The target is a SnoaL-like domain-containing protein from Hyphomicrobiales.

Target sequence: MRPASLCEVVERARGGDWDHHLQNFLDAFYALDGDITAQGAMIAEDPGFLGDARPDAFLGGVGEHLARRWRLRFIPAWVRHEARYLDTAMFVPDERNLRTYLLCVSPVSFRPWLIFTGPDPLQRARFPYHRGVVRMPLTFPQGPAAAALFEPER

Starting nanobody binder, numbered sequentially: QVQLVESGGGPVEAGGSLRLSCAASGRAFGSYNMAWFRQAPGKEREFLSVLLPNGKIVSIADSVKGRFTMSRDPAKITVYLQMNGLKPEDTAVYYCAAGTYVPYNERRIPDYVTDWGQGTQVTVSS

Backbone model:
Amino acid sequence: MRPASLCEVVERARGGDWDHHLQNFLDAFYALDGDITAQGAMIAEDPGFLGDARPDAFLGGVGEHLARRWRLRFIPAWVRHEARYLDTAMFVPDERNLRTYLLCVSPVSFRPWLIFTGPDPLQRARFPYHRGVVRMPLTFPQGPAAAALFEPER
Amino acid sequence: QVQLVESGGGPVEAGGSLRLSCAASGRAFGSYNMAWFRQAPGKEREFLSVLLPNGKIVSIADSVKGRFTMSRDPAKITVYLQMNGLKPEDTAVYYCAAGTYVPYNERRIPDYVTDWGQGTQVTVSS
């Protein structure tokens, strides 16, 4: 069963597998596309702190990135808690030959926390997004061929 | 599974200062979040402050904000609570606590404490 909130991600991650639980959460979040109230509820509550600086900082980036990219009603205040700031830059991936690139492309929601990632750090294979995935509006009936033959991008 | 021993309590005059210490031992001490609580006679245990293994303070109770400061020794075996501007209502048994998760809701923090100290008495006279 997928995590319904970032709080649940953190609770499950206490037993390990941080990346796995976050990825399952993201799949659940993206499956709610078009319901920003439900998506907002998934990140609204402060997930607290594991006490591990890297995931604690990354959580802030996740919350802010999702809120901005999906245009949720609010960016939760907890994403900017001072205790989430890293003292040392974190590169994802941690590859020396990519550092200049990552410094240039890391999103605005991660960079202030000293987190330098690719341009789409929360992308999932099942739910790829390209600049805030836009499903074609249901324009029924707009033309049988257009409506009947549309398939979302992968 | 840390063993916690508080010290530094005792009598102090109103307006005075006191520094509590919590010596922690056991495996993985450096990975624990550390907290201070207090319990006044006839009251529920009250959260005061919590800090992460890296020494950053996550939260401090409004009732003591600006007067109490929590810190951790660089060697990471001792946690401190500096109490300034003490008032008679600060009279309580003060407890050190350790845990591996800090929820946002301060009332839930005790649910995630894995180890408590025995407590040290602070008595503030007028």

All structures and outcomes here come from computational prediction, and none has been measured.

Predicted binding by the Tyr112 to Arg mutant falls far below that of the running best, here the starting design. Tyr112, in the binder's CDR3, hydrogen-bonds to target Glu11 and lies against target Arg14, whereas the mutant cannot be placed reliably on the target. Replacing an aromatic ring with a positive charge beside Arg14 plausibly trades packing for repulsion.

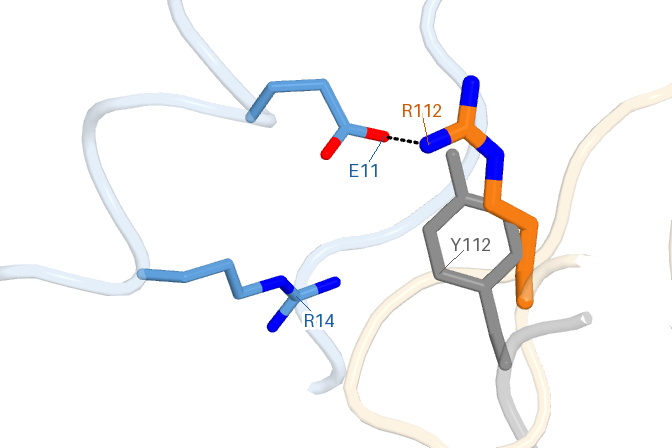
Tyr112 to Arg with target Glu11 and Arg14, showing the old side chain in gray, the new one in orange and target residues in blue. Here and below, any dashes link polar atoms that lie close in one sampled model; some don't hold up in repeat predictions, and the text doesn't count them.

When Ile57 to Thr is introduced into the running best, predicted binding holds steady. This CDR2 residue only grazes target His81 and Ala83, and threonine still brushes His81. So peripheral a position seems to tolerate a smaller, more polar side chain. Ile57 is retained.

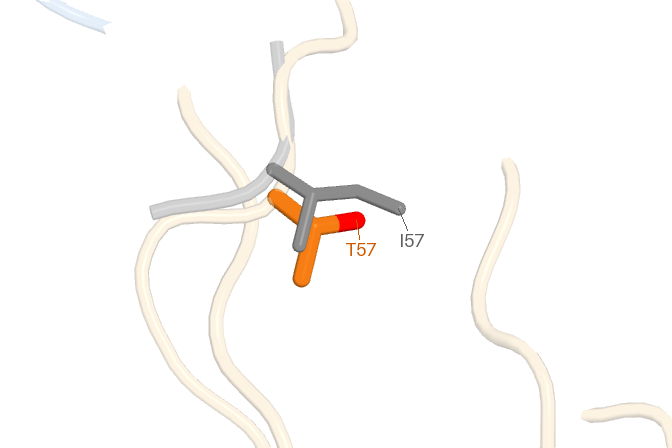
Ile57 to Thr in the binder.

Predicted affinity for the Tyr104 to Asp mutant goes down sharply. The CDR3 tyrosine rests against target Asp46, and with aspartate no dependable binding arrangement emerges. The likely cause is the loss of the ring's packing surface together with a new negative charge facing the target's carboxylate.

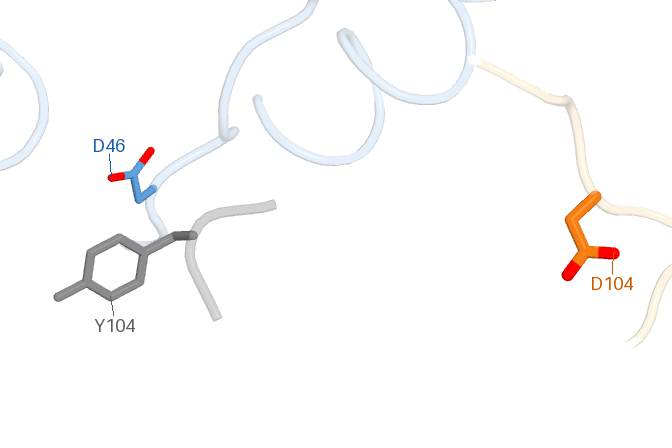
Tyr104 to Asp, overlaid on the running best's pose, with target Asp46.

For Gly99 to Met in the binder, the computed verdict is improved binding. Neither residue keeps a consistent contact with the target from this CDR3 position, so the contacts do not explain the gain. Replacing a flexible glycine may help the loop hold its shape. Met99 is carried forward.

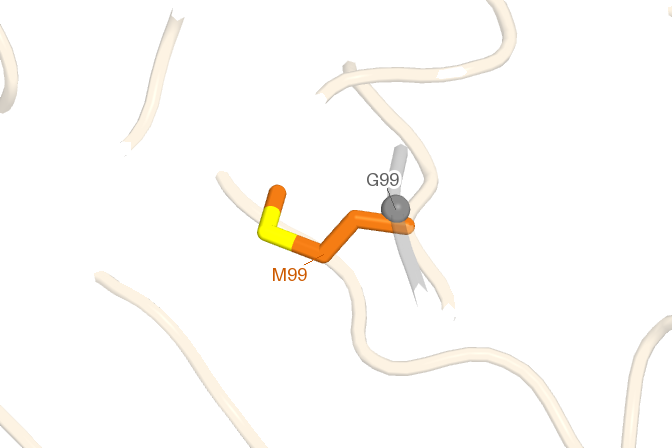
Gly99 to Met in the binder.

The complex with the binder bearing Pro53 to Ala, Val58 to Pro and Thr100 to Leu is predicted to be far tighter than with the running best. In CDR2, Ala53 meets target Gly51 more lightly than proline does, but binder Leu52 and Asn54 now pack against that glycine, and Asn54 forms a backbone-to-backbone hydrogen bond with it. Pro58 keeps valine's packing against target Phe49 while losing a backbone hydrogen bond to target His81. In CDR3, Leu100 adds a light touch on Phe49 to those on target Arg14 and Leu50.

Relocating the proline may let CDR2 settle closer to the target loop, although no single change can be credited. All three are carried forward.

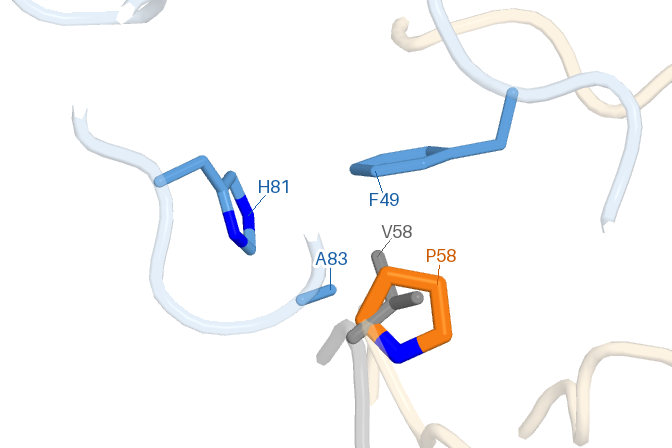
Val58 to Pro with target Phe49, His81 and Ala83.

Modelled binding by the Lys56 to Met mutant trails that of the running best. The CDR2 lysine packs against target Ala83, hydrogen-bonds to the backbone of target Tyr85 and forms a salt bridge with target Asp87. Methionine preserves only the packing, which suggests that the charged amino group contributes something a nonpolar chain of similar length cannot.

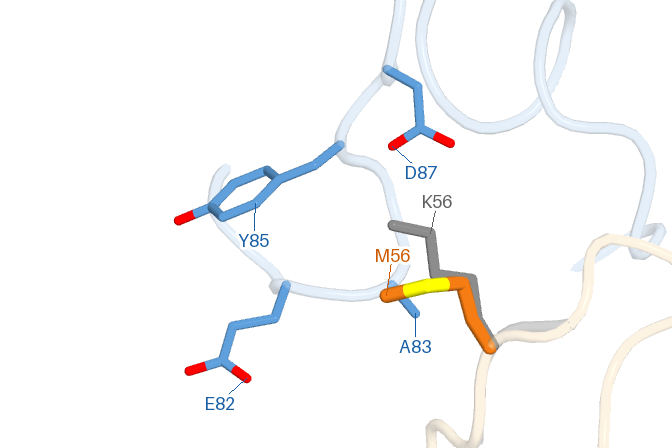
Lys56 to Met with target Glu82, Ala83, Tyr85 and Asp87.

When Tyr101 to Met and Arg108 to Asn are introduced into CDR3, predicted binding declines steeply. Tyr101 lies against target Val10, Glu11, Arg14, Gly48 and Phe49 and hydrogen-bonds to the backbone of target Pro47, bridging a helix and a loop. Methionine keeps the helix contacts and reaches target Leu50, but loses the hydrogen bond and the packing with Gly48 and Phe49. Binder position 108 has no persistent contact before or after, so losing the tyrosine is the likelier cause, though the changes are not separated.

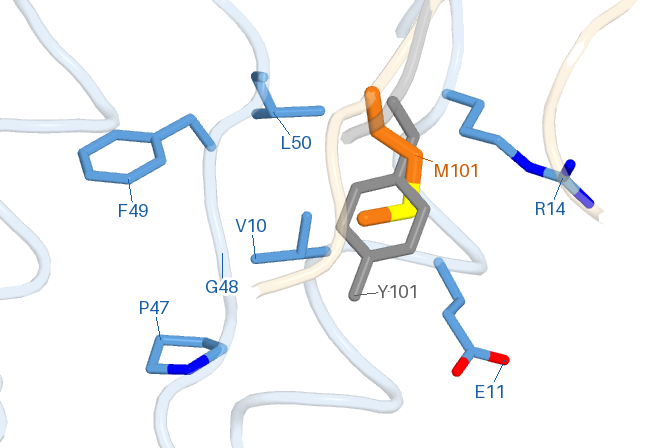
Tyr101 to Met with target Val10, Glu11, Arg14, Pro47, Gly48, Phe49 and Leu50.

Predicted affinity for the mutant combining Leu52 to Phe, Ala53 to Val and Pro58 to Ala drops greatly. In the running best, Leu52 and Pro58 both contact target Phe49, while Leu52 and, more faintly, Ala53 meet target Gly51. The mutant yields no trustworthy complex. Added bulk at 52 and 53 and the loss of the proline ring may spoil the fit of CDR2, but their shares are unknown.

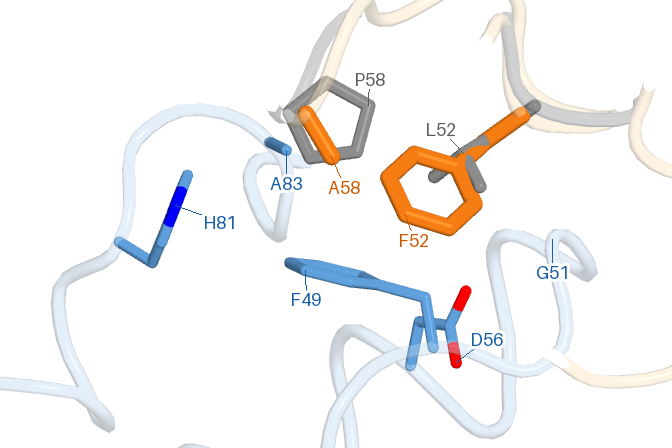
Leu52 to Phe and Pro58 to Ala, overlaid on the running best's pose, with target Phe49, Gly51, Asp56, His81 and Ala83.

For Asn33 to Ser in the binder, the computed verdict is essentially unchanged binding. The CDR1 asparagine hydrogen-bonds to the backbone of target Leu50, whereas the shorter serine only skims target Leu50 and Gly51. That bond appears to add little. The running best keeps Asn33.

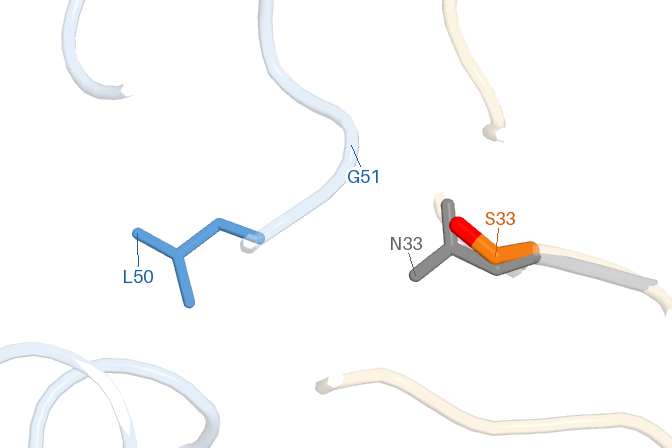
Asn33 to Ser with target Leu50 and Gly51.

The complex with the binder bearing Ser31 to Lys and Asn105 to Asp is expected to be tighter than with the running best. Neither position, in CDR1 and CDR3 respectively, engages the target consistently before or after, and binder Tyr112 loses its hydrogen bond to target Glu11. The contacts leave the gain unexplained, though longer-range charge effects are possible. Both changes are carried forward.

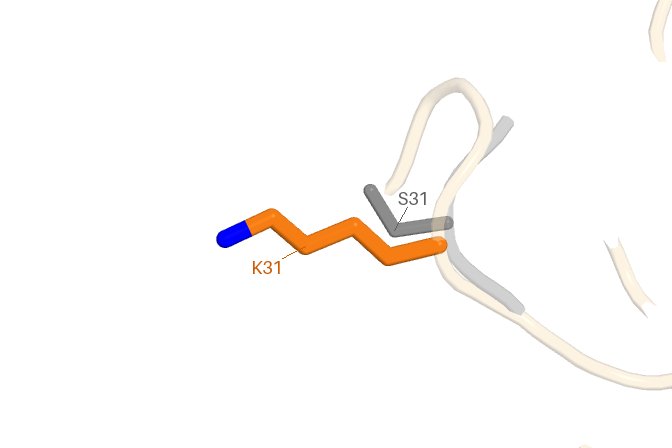
Ser31 to Lys in the binder.

Predicted binding by the Ala28 to Asp mutant resembles that of the running best. This CDR1 position has no lasting target contact with either side chain, so the added charge probably faces solvent. Ala28 stays.

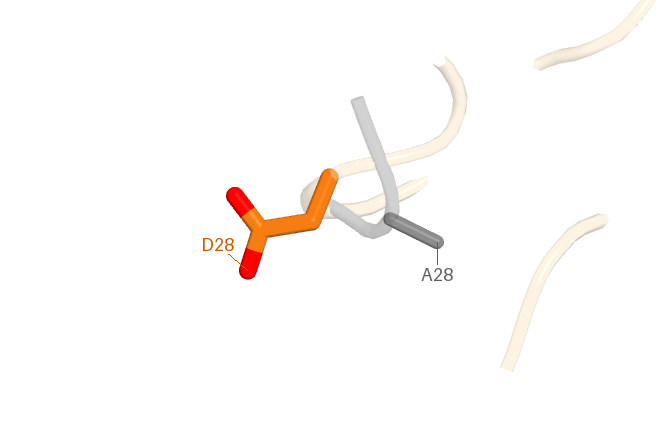
Ala28 to Asp in the binder.

When Leu52 to Trp is introduced into the running best, modelled binding declines severely. Leucine fits against target Phe49 and Gly51, while the tryptophan mutant finds no convincing position on the target. Together with the earlier mutant containing Phe52, this suggests that the space beside the target loop is too small for an aromatic ring.

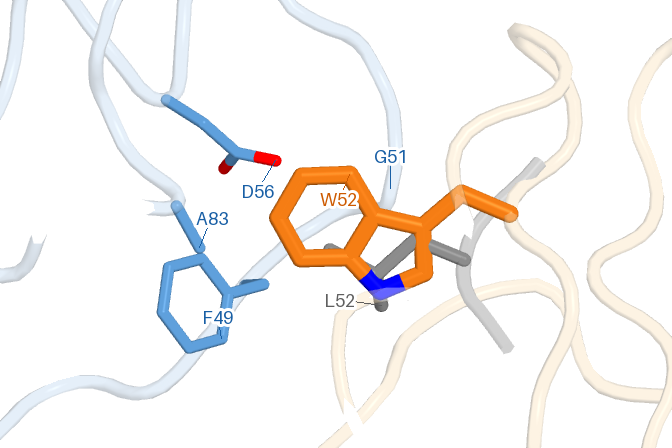
Leu52 to Trp with target Phe49, Gly51, Asp56 and Ala83.

Predicted affinity for the Leu100 to Tyr mutant goes down by a wide margin. Leucine lightly touches target Arg14, Phe49 and Leu50. Tyrosine loses only the touch on Arg14, and binder Tyr112 regains its hydrogen bond to target Glu11. These small shifts do not account for so large a loss; the rigid ring may fit poorly within CDR3.

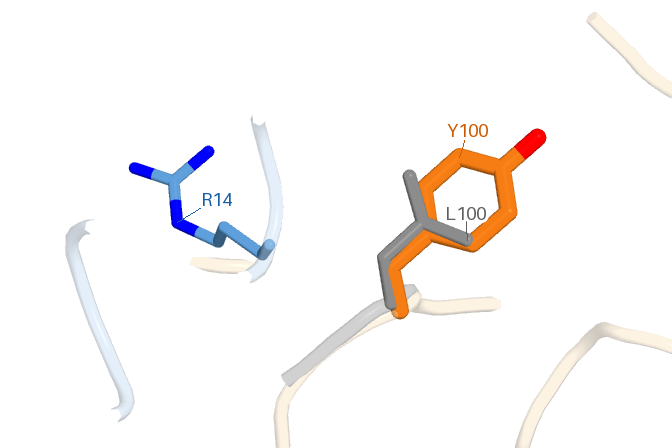
Leu100 to Tyr with target Arg14.

For Leu52 to Gly, Pro58 to Met and Leu100 to Ser together, the computed verdict is much worse binding. Gly52 gives up the packing against target Phe49 and Gly51. Met58 keeps Phe49 and adds target Ala83, while Ser100 still brushes target Phe49 and Leu50 but no longer Arg14. Binder Arg108 gains a salt bridge to target Glu11 as binder Tyr112 stops packing against it. Removing both leucines plausibly costs more than the new contacts return, although no change is isolated.

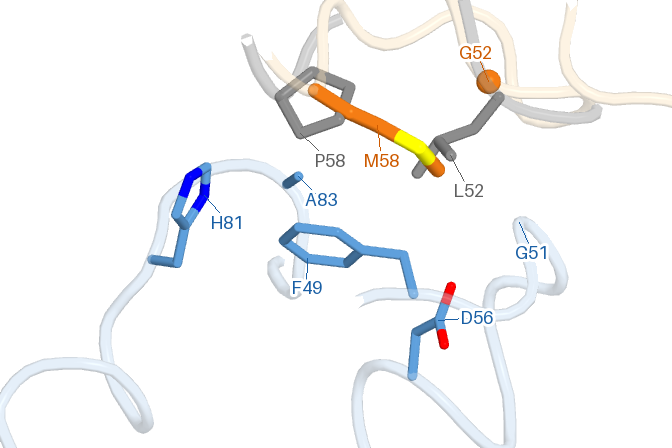
Pro58 to Met and Leu52 to Gly with target Phe49, Gly51, Asp56, His81 and Ala83.

The complex with the binder bearing Pro58 to Phe is predicted to be far looser than with the running best. Both residues lie against target Phe49, and binder Tyr112 recovers its hydrogen bond to target Glu11, so the contacts offer no clear cause. The position may need a compact side chain, or may benefit from proline's constraint on the backbone.

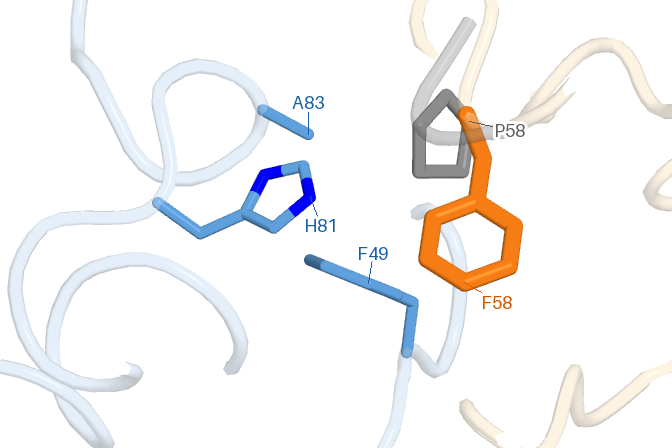
Pro58 to Phe with target Phe49, His81 and Ala83.

Modelled binding by the mutant with Pro58 to Val, Leu100 to Arg and Tyr104 to Leu falls short of the running best. Val58 still meets target Phe49, and Leu104 still meets target Asp46. Arg100 exchanges leucine's light contacts for packing against target Arg14, bringing like charges together. That pairing, a less constrained CDR2 or the missing ring at 104 could each contribute.

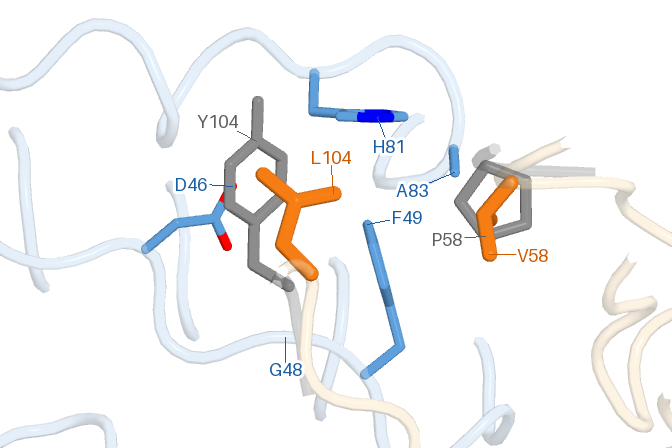
Pro58 to Val and Tyr104 to Leu with target Asp46, Gly48, Phe49, His81 and Ala83.

The overall best design carries Ser31 to Lys, Pro53 to Ala, Val58 to Pro, Gly99 to Met, Thr100 to Leu and Asn105 to Asp. It is predicted to bind far better than the starting design, with a confidently modelled interface.

Final sequence: QVQLVESGGGPVEAGGSLRLSCAASGRAFGKYNMAWFRQAPGKEREFLSVLLANGKIPSIADSVKGRFTMSRDPAKITVYLQMNGLKPEDTAVYYCAAMLYVPYDERRIPDYVTDWGQGTQVTVSS

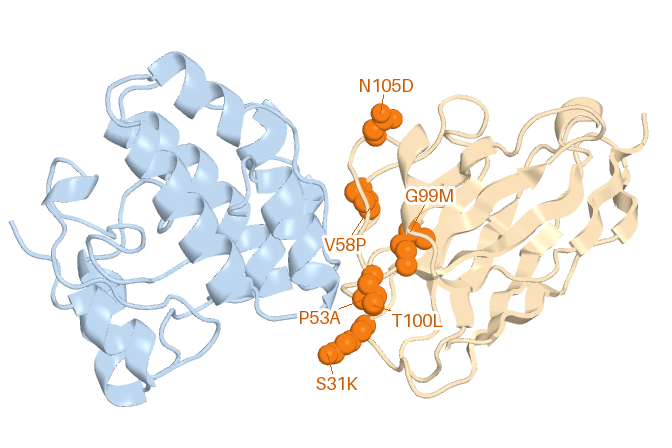
The whole final complex, with the target in pale blue, the binder in pale orange and side chains that differ from the start as orange spheres.

The predictions favor a binder that holds the target loop from Asp46 to Gly51 with both CDR2 and CDR3. In CDR2, they favor a medium aliphatic side chain at 52 and a compact one at 58 against target Phe49, best met by Leu52 and Pro58 alongside Ala53, with binder Asn54 bonding to the Gly51 backbone. Position 56 does better with a positive lysine reaching target Asp87. In CDR3, they favor tyrosines at 101, spanning the target's helix and loop, at 104 against target Asp46 and at 112 against target Glu11, while binder Val102 pairs with the Phe49 backbone. Met99, Leu100 and the pair of Lys31 and Asp105 are also favored despite little direct contact.

The predictions disfavor aromatic bulk at binder positions 52, 58 and 100, and like charges placed beside target Arg14 or Asp46. Stripping the side chain from 52 is probably also best avoided. Binder positions 28, 33 and 57 tolerate the changes tried, and an added hydrogen bond or salt bridge to target Glu11 does not by itself signal tighter predicted binding.